Scientist: The target is chymotrypsin inhibitor-2 from Pooideae: MSSVKKKPEGGNTDAAHHHSQKTEWPELVGKSVEEARKVILQDKPEARIIVLPLGTIVTMEYRIDRVRLFVDRLNTIAQVPRVG

The starting nanobody, numbered sequentially rather than by an antibody scheme, is: QVQLQESGGGLVQAGGSLRLSCAASGGTFRIYTMGWFRQAPGKEREFVAASQWVIDETYYADSVRGRFTISRDNAKNTVYLEMNSLKPEDTAVYYCAADSEGGYFPSNPEDYSFWGQGTQVTVSS

Here is the predicted structure of the unmutated complex.
């Protein structure tokens, strides 16, 4: 079953003062990817969101714009999203 | 190294249909997204459609929504683009792209590590 993706909603008009210091979203564990995307982009409009299966081995390189979302088999956020 | 091979391009009259295919081969990389971009003469490459395989979602540019359908064959690492109700403005070179990093907004060409050579689609009026 396919779904049509919408363009991201624009961020807060205070994008120049966005929450660049927020690097973790523990509140998103248990949420859907789409819900997580909305919250993360509101806090960090430049975020590059990556979706991976839980347990995927990743490198330790740090990317200040990247937020990885690890999802379980129900496509639910299973690990605290973090910048990096 | 992953190689992407497009096929199915050609000349078609406005209102007609074409089916593009893109097969990935030559590697053991996990492919999380496959998609299509296009570039018309004198224009920037633009996003057309993508299939995100981690959460089984599809994406379409607004200009093709309702007319194009992306689908995949997991066993063959192949993605298809069914193009219906074609218009002259769909004329472009169509490029297949694949991402092994899991990008959620698959419309960003920077998220794709592998690119095909392109196939010409020409829609005559």
């Amino acid at each position: 079953m396919s779904s049509v993706k919408k363009k991201p909603e624009g961020g807060n008009t205070d994008a120049a003062h966005h929450h660049s210091q927020k690097t973790e979203w523990p509140e998103l564990v248990g949420k859907s990817v789409e819900e997580a995307r909305k919250v993360i982009l509101q806090d960090k409009p430049e975020a590059r969101i990556i979706v991976l299966p839980l347990g995927t081995i990743v490198t330790m390189e740090y990317r200040i714009d990247r937020v990885r979302l690890f999802v379980d088999r129900l496509n639910t956020i299973a690990q605290v999203p973090r910048v990096g | 190294q992953v190689q992407l091979q497009e096929s199915g391009g050609g000349l078609v009259q406005a209102g007609g249909s074409l089916r593009l295919s893109c097969a990935a081969s030559g590697g053991t990389f996990r492919i999380y997204t496959m998609g299509w971009f296009r570039q018309a003469p004198g224009k920037e490459r633009e996003f057309v459609a993508a299939s995100q395989w981690v959460i089984d979602e599809t994406y379409y540019a607004d200009s093709v929504r309702g007319r194009f359908t992306i689908s995949r064959d997991n066993a063959k690492n192949t993605v298809y683009l069914e193009m219906n109700s074609l218009k002259p403005e769909d004329t472009a070179v169509y490029y297949c792209a694949a991402d092994s990093e899991g990008g959620y907004f698959p419309s960003n060409p920077e998220d794709y590590s592998f690119w095909g050579q392109g196939t010409q689609v020409t829609v005559s009026s």

Colleague: Every structure and binding outcome here is computed by a model, with nothing measured.

Scientist: Would you expect Gly102→Met and Asp111→Trp, both in the binder's CDR3, to loosen its hold?

Colleague: Yes, the predicted hold is far looser, with no reliable pose. In the starting design, our template, Gly102 makes a backbone-to-backbone hydrogen bond with target Val51, and Asp111 forms a salt bridge with target Arg48. Methionine may crowd the backbone pairing, and tryptophan cannot supply the charge.

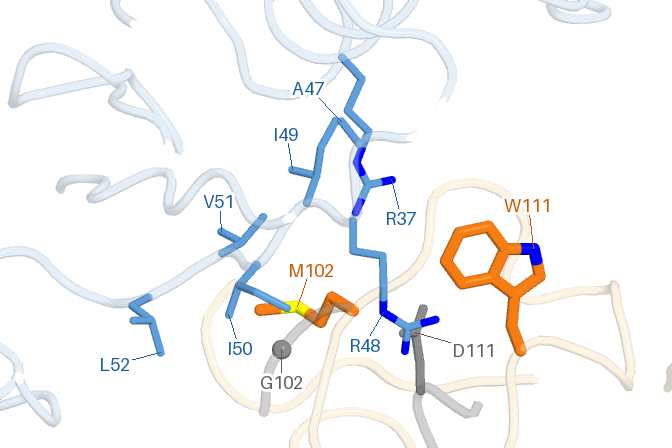
Gly102→Met and Asp111→Trp near target Arg48 and Val51, with old side chains gray, new ones orange and target residues blue. Here and below, any dashes link polar atoms that lie close in one sampled model; the text counts only contacts that most of the models share.

Scientist: Is Val54→Pro with Phe105→Arg a predicted gain, loss or neutral change?

Colleague: A large loss, leaving the binder's placement uncertain. Val54 in CDR2 rests against target Val51, Leu52 and Pro53, while Phe105 in CDR3 lies against target Arg37 and Leu41. Proline could distort its loop, and the new arginine could repel the target's.

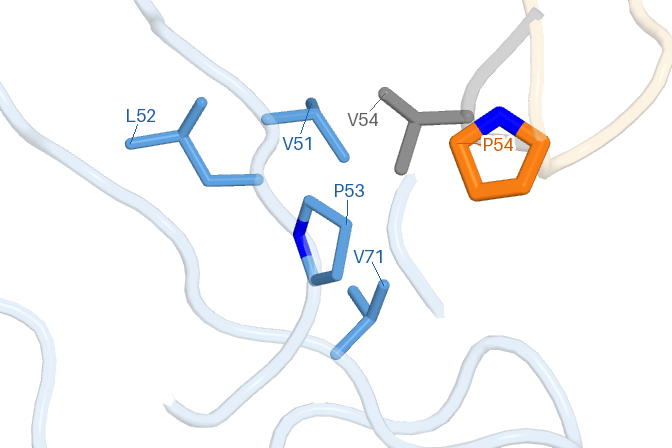
Val54→Pro, overlaid on the template's pose, near target Val51, Leu52 and Pro53.

Scientist: Does the mutant with Ile55→Val and Gly102→Asn lose predicted affinity?

Colleague: Yes, a great deal, and no convincing complex emerges. The template's Ile55 in CDR2 touches target Val33 and Asn75. Valine has less reach, while asparagine may intrude where Gly102 meets the target's backbone.

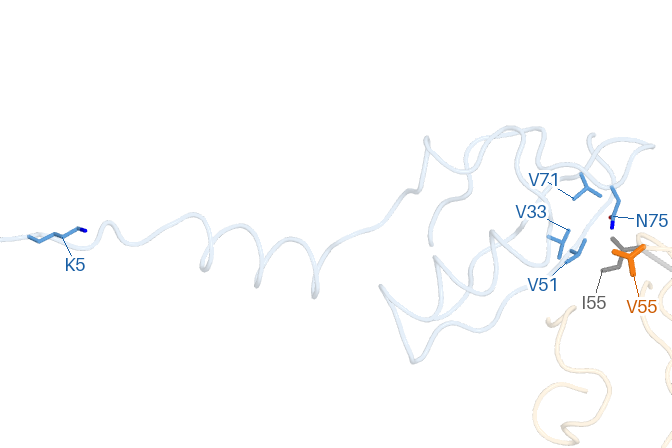
Ile55→Val near target Val33 and Asn75.

Scientist: Should I expect Val54→Thr, Tyr59→Gly and Tyr104→Met to boost binding?

Colleague: No, expect a steep decline, without a settled pose. Tyr104 in CDR3 nestles against target Val33, Arg37, Ile49 and Val51, hydrogen-bonds to Glu34 and pairs backbones with Ile49. Methionine lacks its ring and hydroxyl. Threonine also brings polarity to a greasy contact, and although Tyr59 in CDR2 has no lasting target partner, glycine there might loosen the fold.

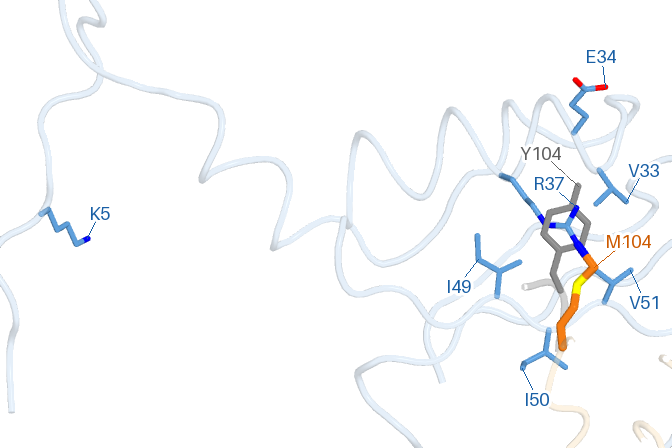
Tyr104→Met near target Val33, Glu34, Arg37 and Ile49.

Scientist: Do Glu57→Ser and Glu110→Asp impair modelled binding?

Colleague: Yes, severely, and the pose becomes unreliable. Glu57 in CDR2 has no stable contact with the target, and Glu110 in CDR3 only grazes target Arg48, so the contacts don't explain it.

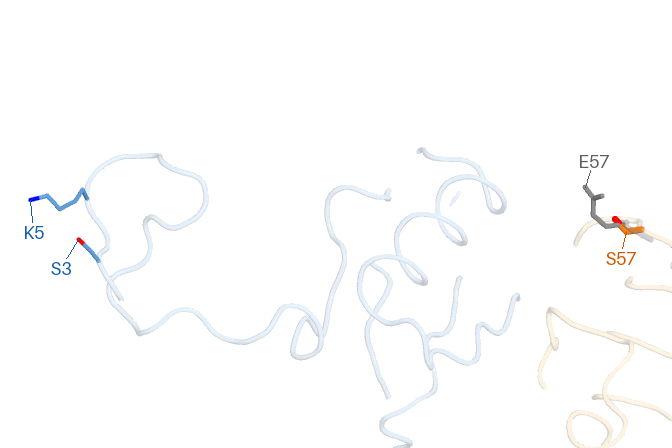
Glu57→Ser near target Ser3 and Lys5.

Scientist: Is the binder predicted to bind better with Gly102→Ile and Asn108→Phe?

Colleague: No, worse, with no trustworthy pose. Asn108 in CDR3 has no consistent target partner. That casts suspicion on branched isoleucine obstructing the backbone bond to target Val51, though phenylalanine could disturb the loop too.

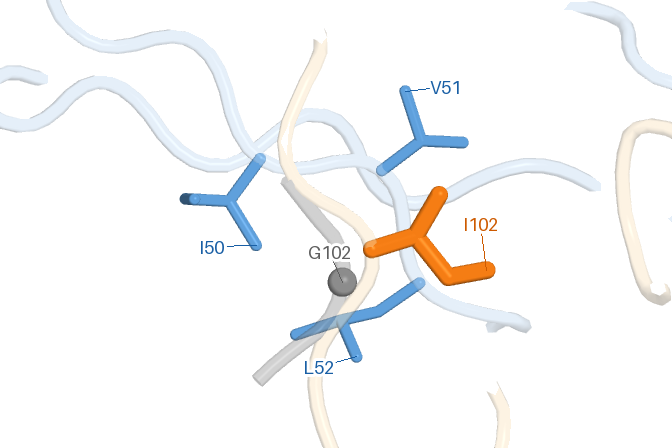
Gly102→Ile near target Ile50, Val51 and Leu52.

Scientist: Would you expect Val54→Ile with Gly102→Pro to loosen the hold?

Colleague: Yes, the computed hold weakens sharply, and the docking is uncertain. Isoleucine keeps the hydrophobic character that suits target Val51 and Leu52. Proline seems the likelier problem, since it restricts the backbone and lacks an amide hydrogen just where Gly102 pairs with the target.

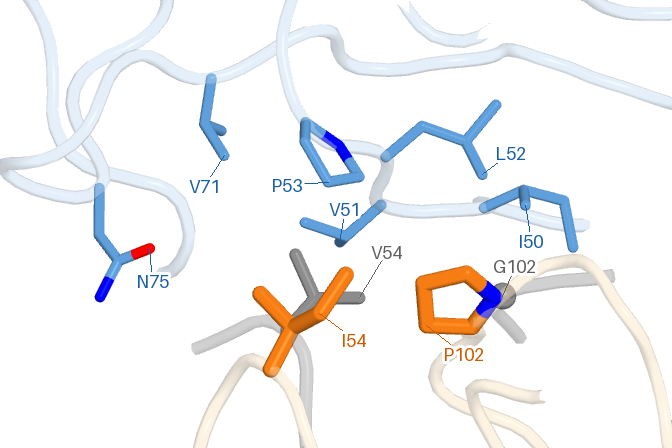
Val54→Ile and Gly102→Pro near target Ile50, Val51, Leu52 and Pro53.

Scientist: How would you label the predicted effect of Ile55→Gln, Tyr59→Trp and Tyr104→Phe?

Colleague: A large loss, with no dependable pose. Phenylalanine keeps the ring of Tyr104 but drops the hydroxyl, the likely partner of target Glu34. Glutamine alters the contact with target Val33 and Asn75, and tryptophan adds bulk outside the interface, so the blame can't be assigned.

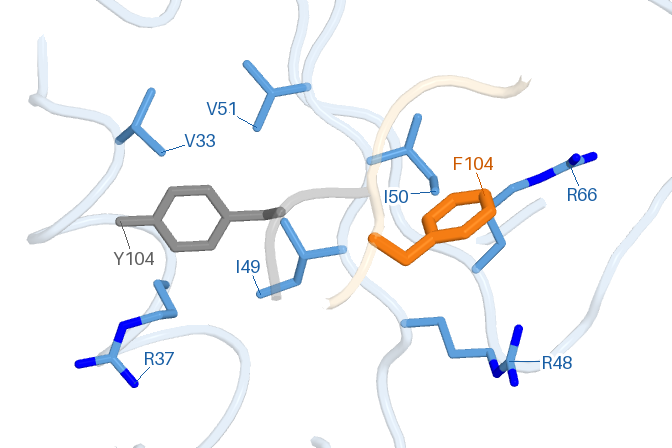
Tyr104→Phe, overlaid on the template's pose, near target Val33, Arg37 and Ile49.

Scientist: Do Glu57→Thr and Glu101→Met cost affinity in the model?

Colleague: Yes, heavily, and the binder finds no clear position. Glu101 in CDR3 merely brushes target Ile50 and Leu52, and Glu57 holds nothing steadily. Losing two negative charges might matter against a site bearing arginines, but these contacts offer little explanation.

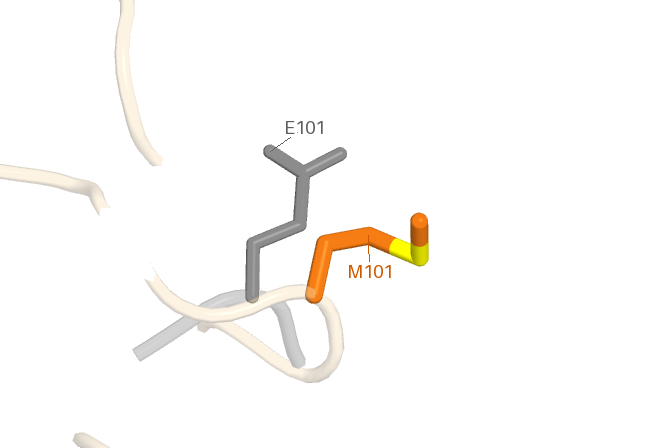
Glu101→Met, overlaid on the template's pose, with no target residue close enough to draw.

Scientist: Should I expect a boost from Tyr59→Glu with Gly103→Val?

Colleague: Yes, a boost is predicted, and this mutant becomes the template. Gly103 in CDR3 only skims target Ile49 and Ile50, whereas valine packs against Ile50, a natural hydrophobic match. The binder's Glu101 also gains a salt bridge with target Arg48. Position 59 makes no steady contact either way, so valine is the more plausible contributor.

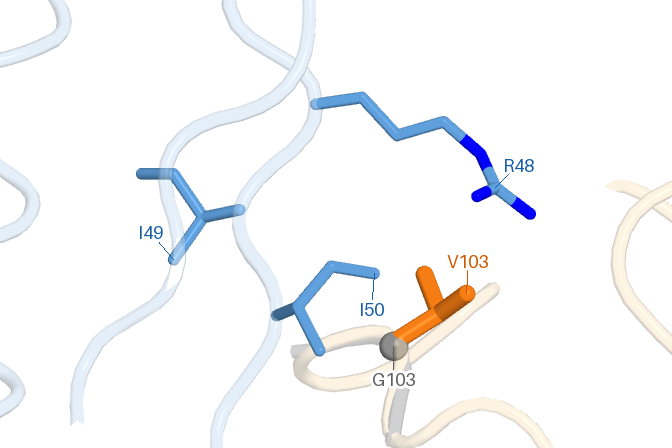
Gly103→Val near target Arg48, Ile49 and Ile50.

Scientist: Are Val54→Phe and Ile55→Gln predicted to impair binding?

Colleague: No, they improve it, and both enter the template. Phe54 keeps target Val51 and trades Leu52 and Pro53 for Val33, Val71 and Asn75. Gln55 still touches target Asn75, but gives up Ile55's backbone hydrogen bond to it and the contact with Val33. The binder's Trp53 now lies against target Val51 and Leu52 and hydrogen-bonds to the Val51 backbone. The two rings probably cover this hydrophobic patch more fully, though neither swap appears alone.

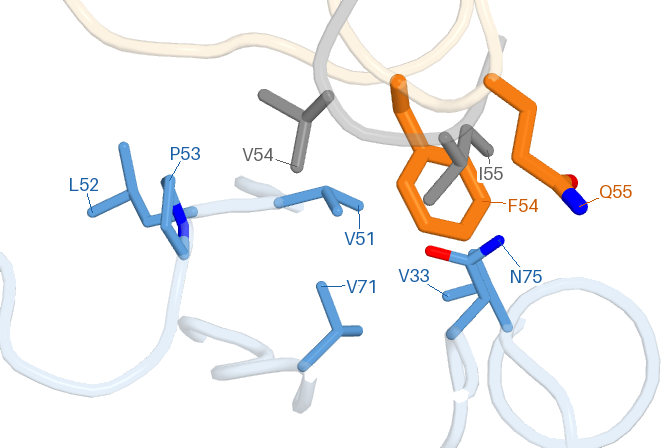
Val54→Phe and Ile55→Gln near target Val33, Val51, Val71 and Asn75.

Scientist: Does the modelled binder do better with Tyr32→Asp and Gly102→Gln?

Colleague: No, much worse, with no credible pose. Tyr32 in CDR1 leans on target Leu52, a poor neighbor for charged aspartate. Glutamine, like the other replacements for Gly102, may hinder the close approach to target Val51.

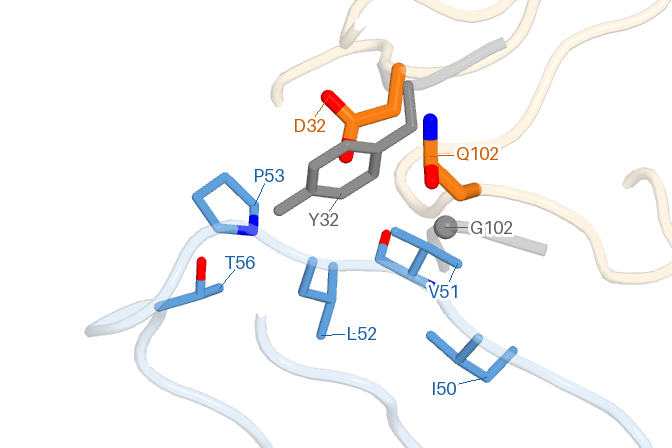
Tyr32→Asp and Gly102→Gln, overlaid on the template's pose, near target Val51 and Leu52.

Scientist: Would you expect Phe54→Pro and Asp111→Pro to loosen the hold?

Colleague: Yes, greatly, and the model cannot place the binder with confidence. The first swap removes the ring lying against target Val33, Val51, Val71 and Asn75. Asp111 only lightly touches target Arg48 in this template, but proline could reshape CDR3.

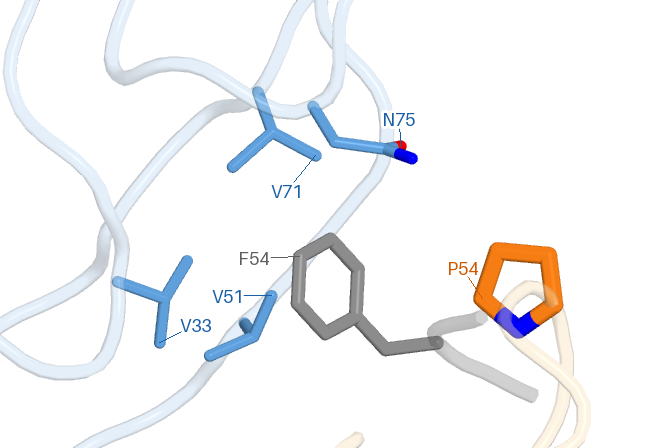
Phe54→Pro, overlaid on the template's pose, near target Val33, Val51, Val71 and Asn75.

Scientist: What is the predicted label for Tyr32→Phe, Glu59→Tyr and Asn108→Lys: gain, loss or neutral?

Colleague: Gain, and the template takes all three. Phe32 sits against target Leu52 just as tyrosine does, and positions 59 and 108 have no steady target contacts before or after. Shedding a hydroxyl may suit the leucine, but the contacts don't account for the gain. Position 59 is back to its original tyrosine, so glutamate seems unnecessary there.

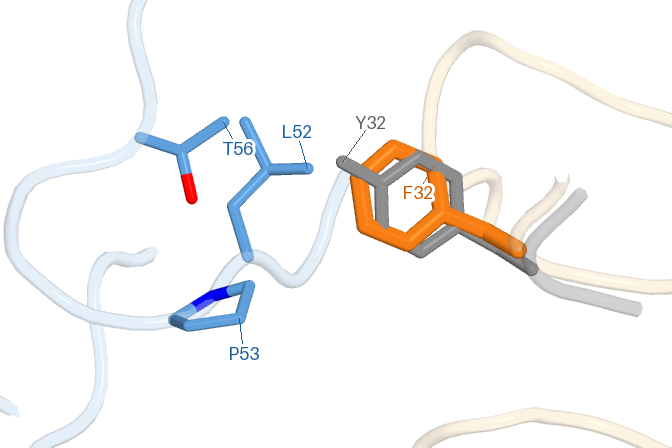
Tyr32→Phe near target Leu52, Pro53 and Thr56.

Scientist: Does the mutant with Phe32→Tyr and Phe54→Pro lose computed affinity?

Colleague: Yes, by a wide margin. Tyr32 keeps target Leu52 and adds Pro53, but Pro54 retains only Asn75, losing all three target valines. The binder also loses Trp53's hydrogen bond to target Val51 and Glu101's salt bridge with target Arg66. Since earlier templates carry Tyr32, proline is the likelier cause, with effects reaching beyond its own contacts.

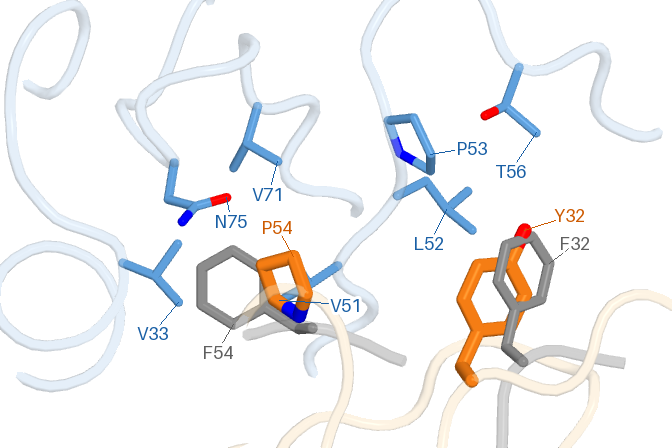
Phe32→Tyr and Phe54→Pro near target Val33, Val51, Leu52 and Asn75.

Scientist: Should I expect Val103→Lys, Phe105→Tyr and Asp111→Val to boost binding?

Colleague: No, expect a large decline, with the pose in doubt. Lysine puts a charge where Val103 meets target Ile50, and valine cannot keep Asp111's salt bridge with target Arg48. Phe105 only grazes target Glu34 here, so tyrosine seems the mildest change.

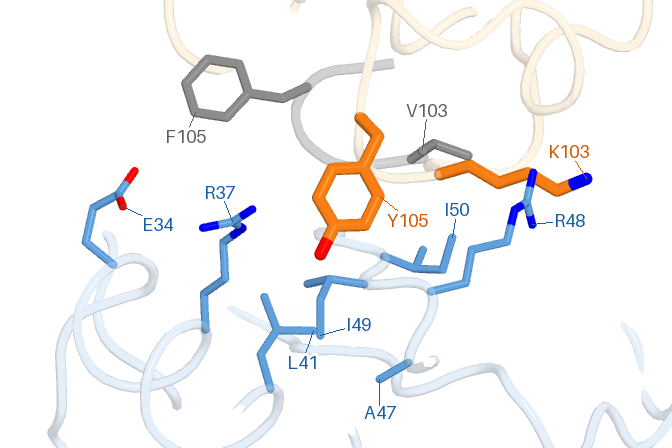
Val103→Lys and Phe105→Tyr, overlaid on the template's pose, near target Glu34, Arg48 and Ile50.

Scientist: Which design comes out best overall?

Colleague: The current template, carrying Tyr32→Phe, Val54→Phe, Ile55→Gln, Gly103→Val and Asn108→Lys. Its modelled interface is confident, and its predicted binding is far better than the starting design's.

Its sequence is: QVQLQESGGGLVQAGGSLRLSCAASGGTFRIFTMGWFRQAPGKEREFVAASQWFQDETYYADSVRGRFTISRDNAKNTVYLEMNSLKPEDTAVYYCAADSEGVYFPSKPEDYSFWGQGTQVTVSS

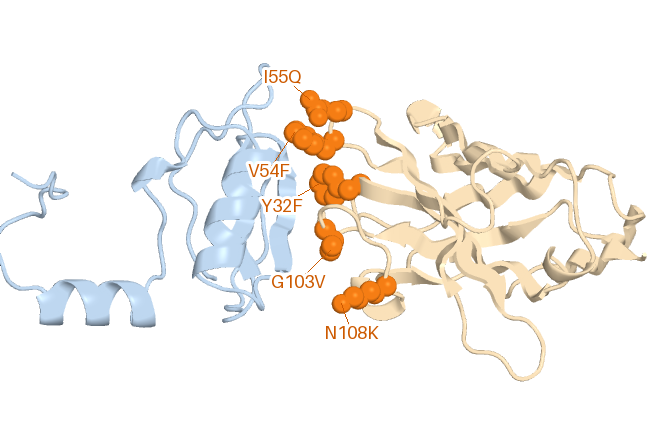
The whole final complex, with the target pale blue, the binder pale orange and side chains that differ from the start as orange spheres.

Scientist: What does this target want from a binder?

Colleague: The predictions favor backbone pairing with the target's strand at Ile49 and Val51, supplied by the binder's Tyr104 and Gly102. Tyr104 also offers a ring to target Val33 and Arg37 and a hydrogen bond to Glu34.

Around that pairing, they favor hydrophobic cover: Val103 on target Ile50, Phe32 on target Leu52, and Trp53 and Phe54 across the patch around target Val51 and Val71. Acidic side chains complete the interface, with Glu101 meeting target Arg48 and Arg66, and Asp111 also meeting Arg48.

They disfavor replacing Gly102 or Tyr104, putting proline at 54, adding charge at 32 or 103, and removing the acids at 101 or 111. Every mutant combines swaps, so these preferences for individual positions remain inferences.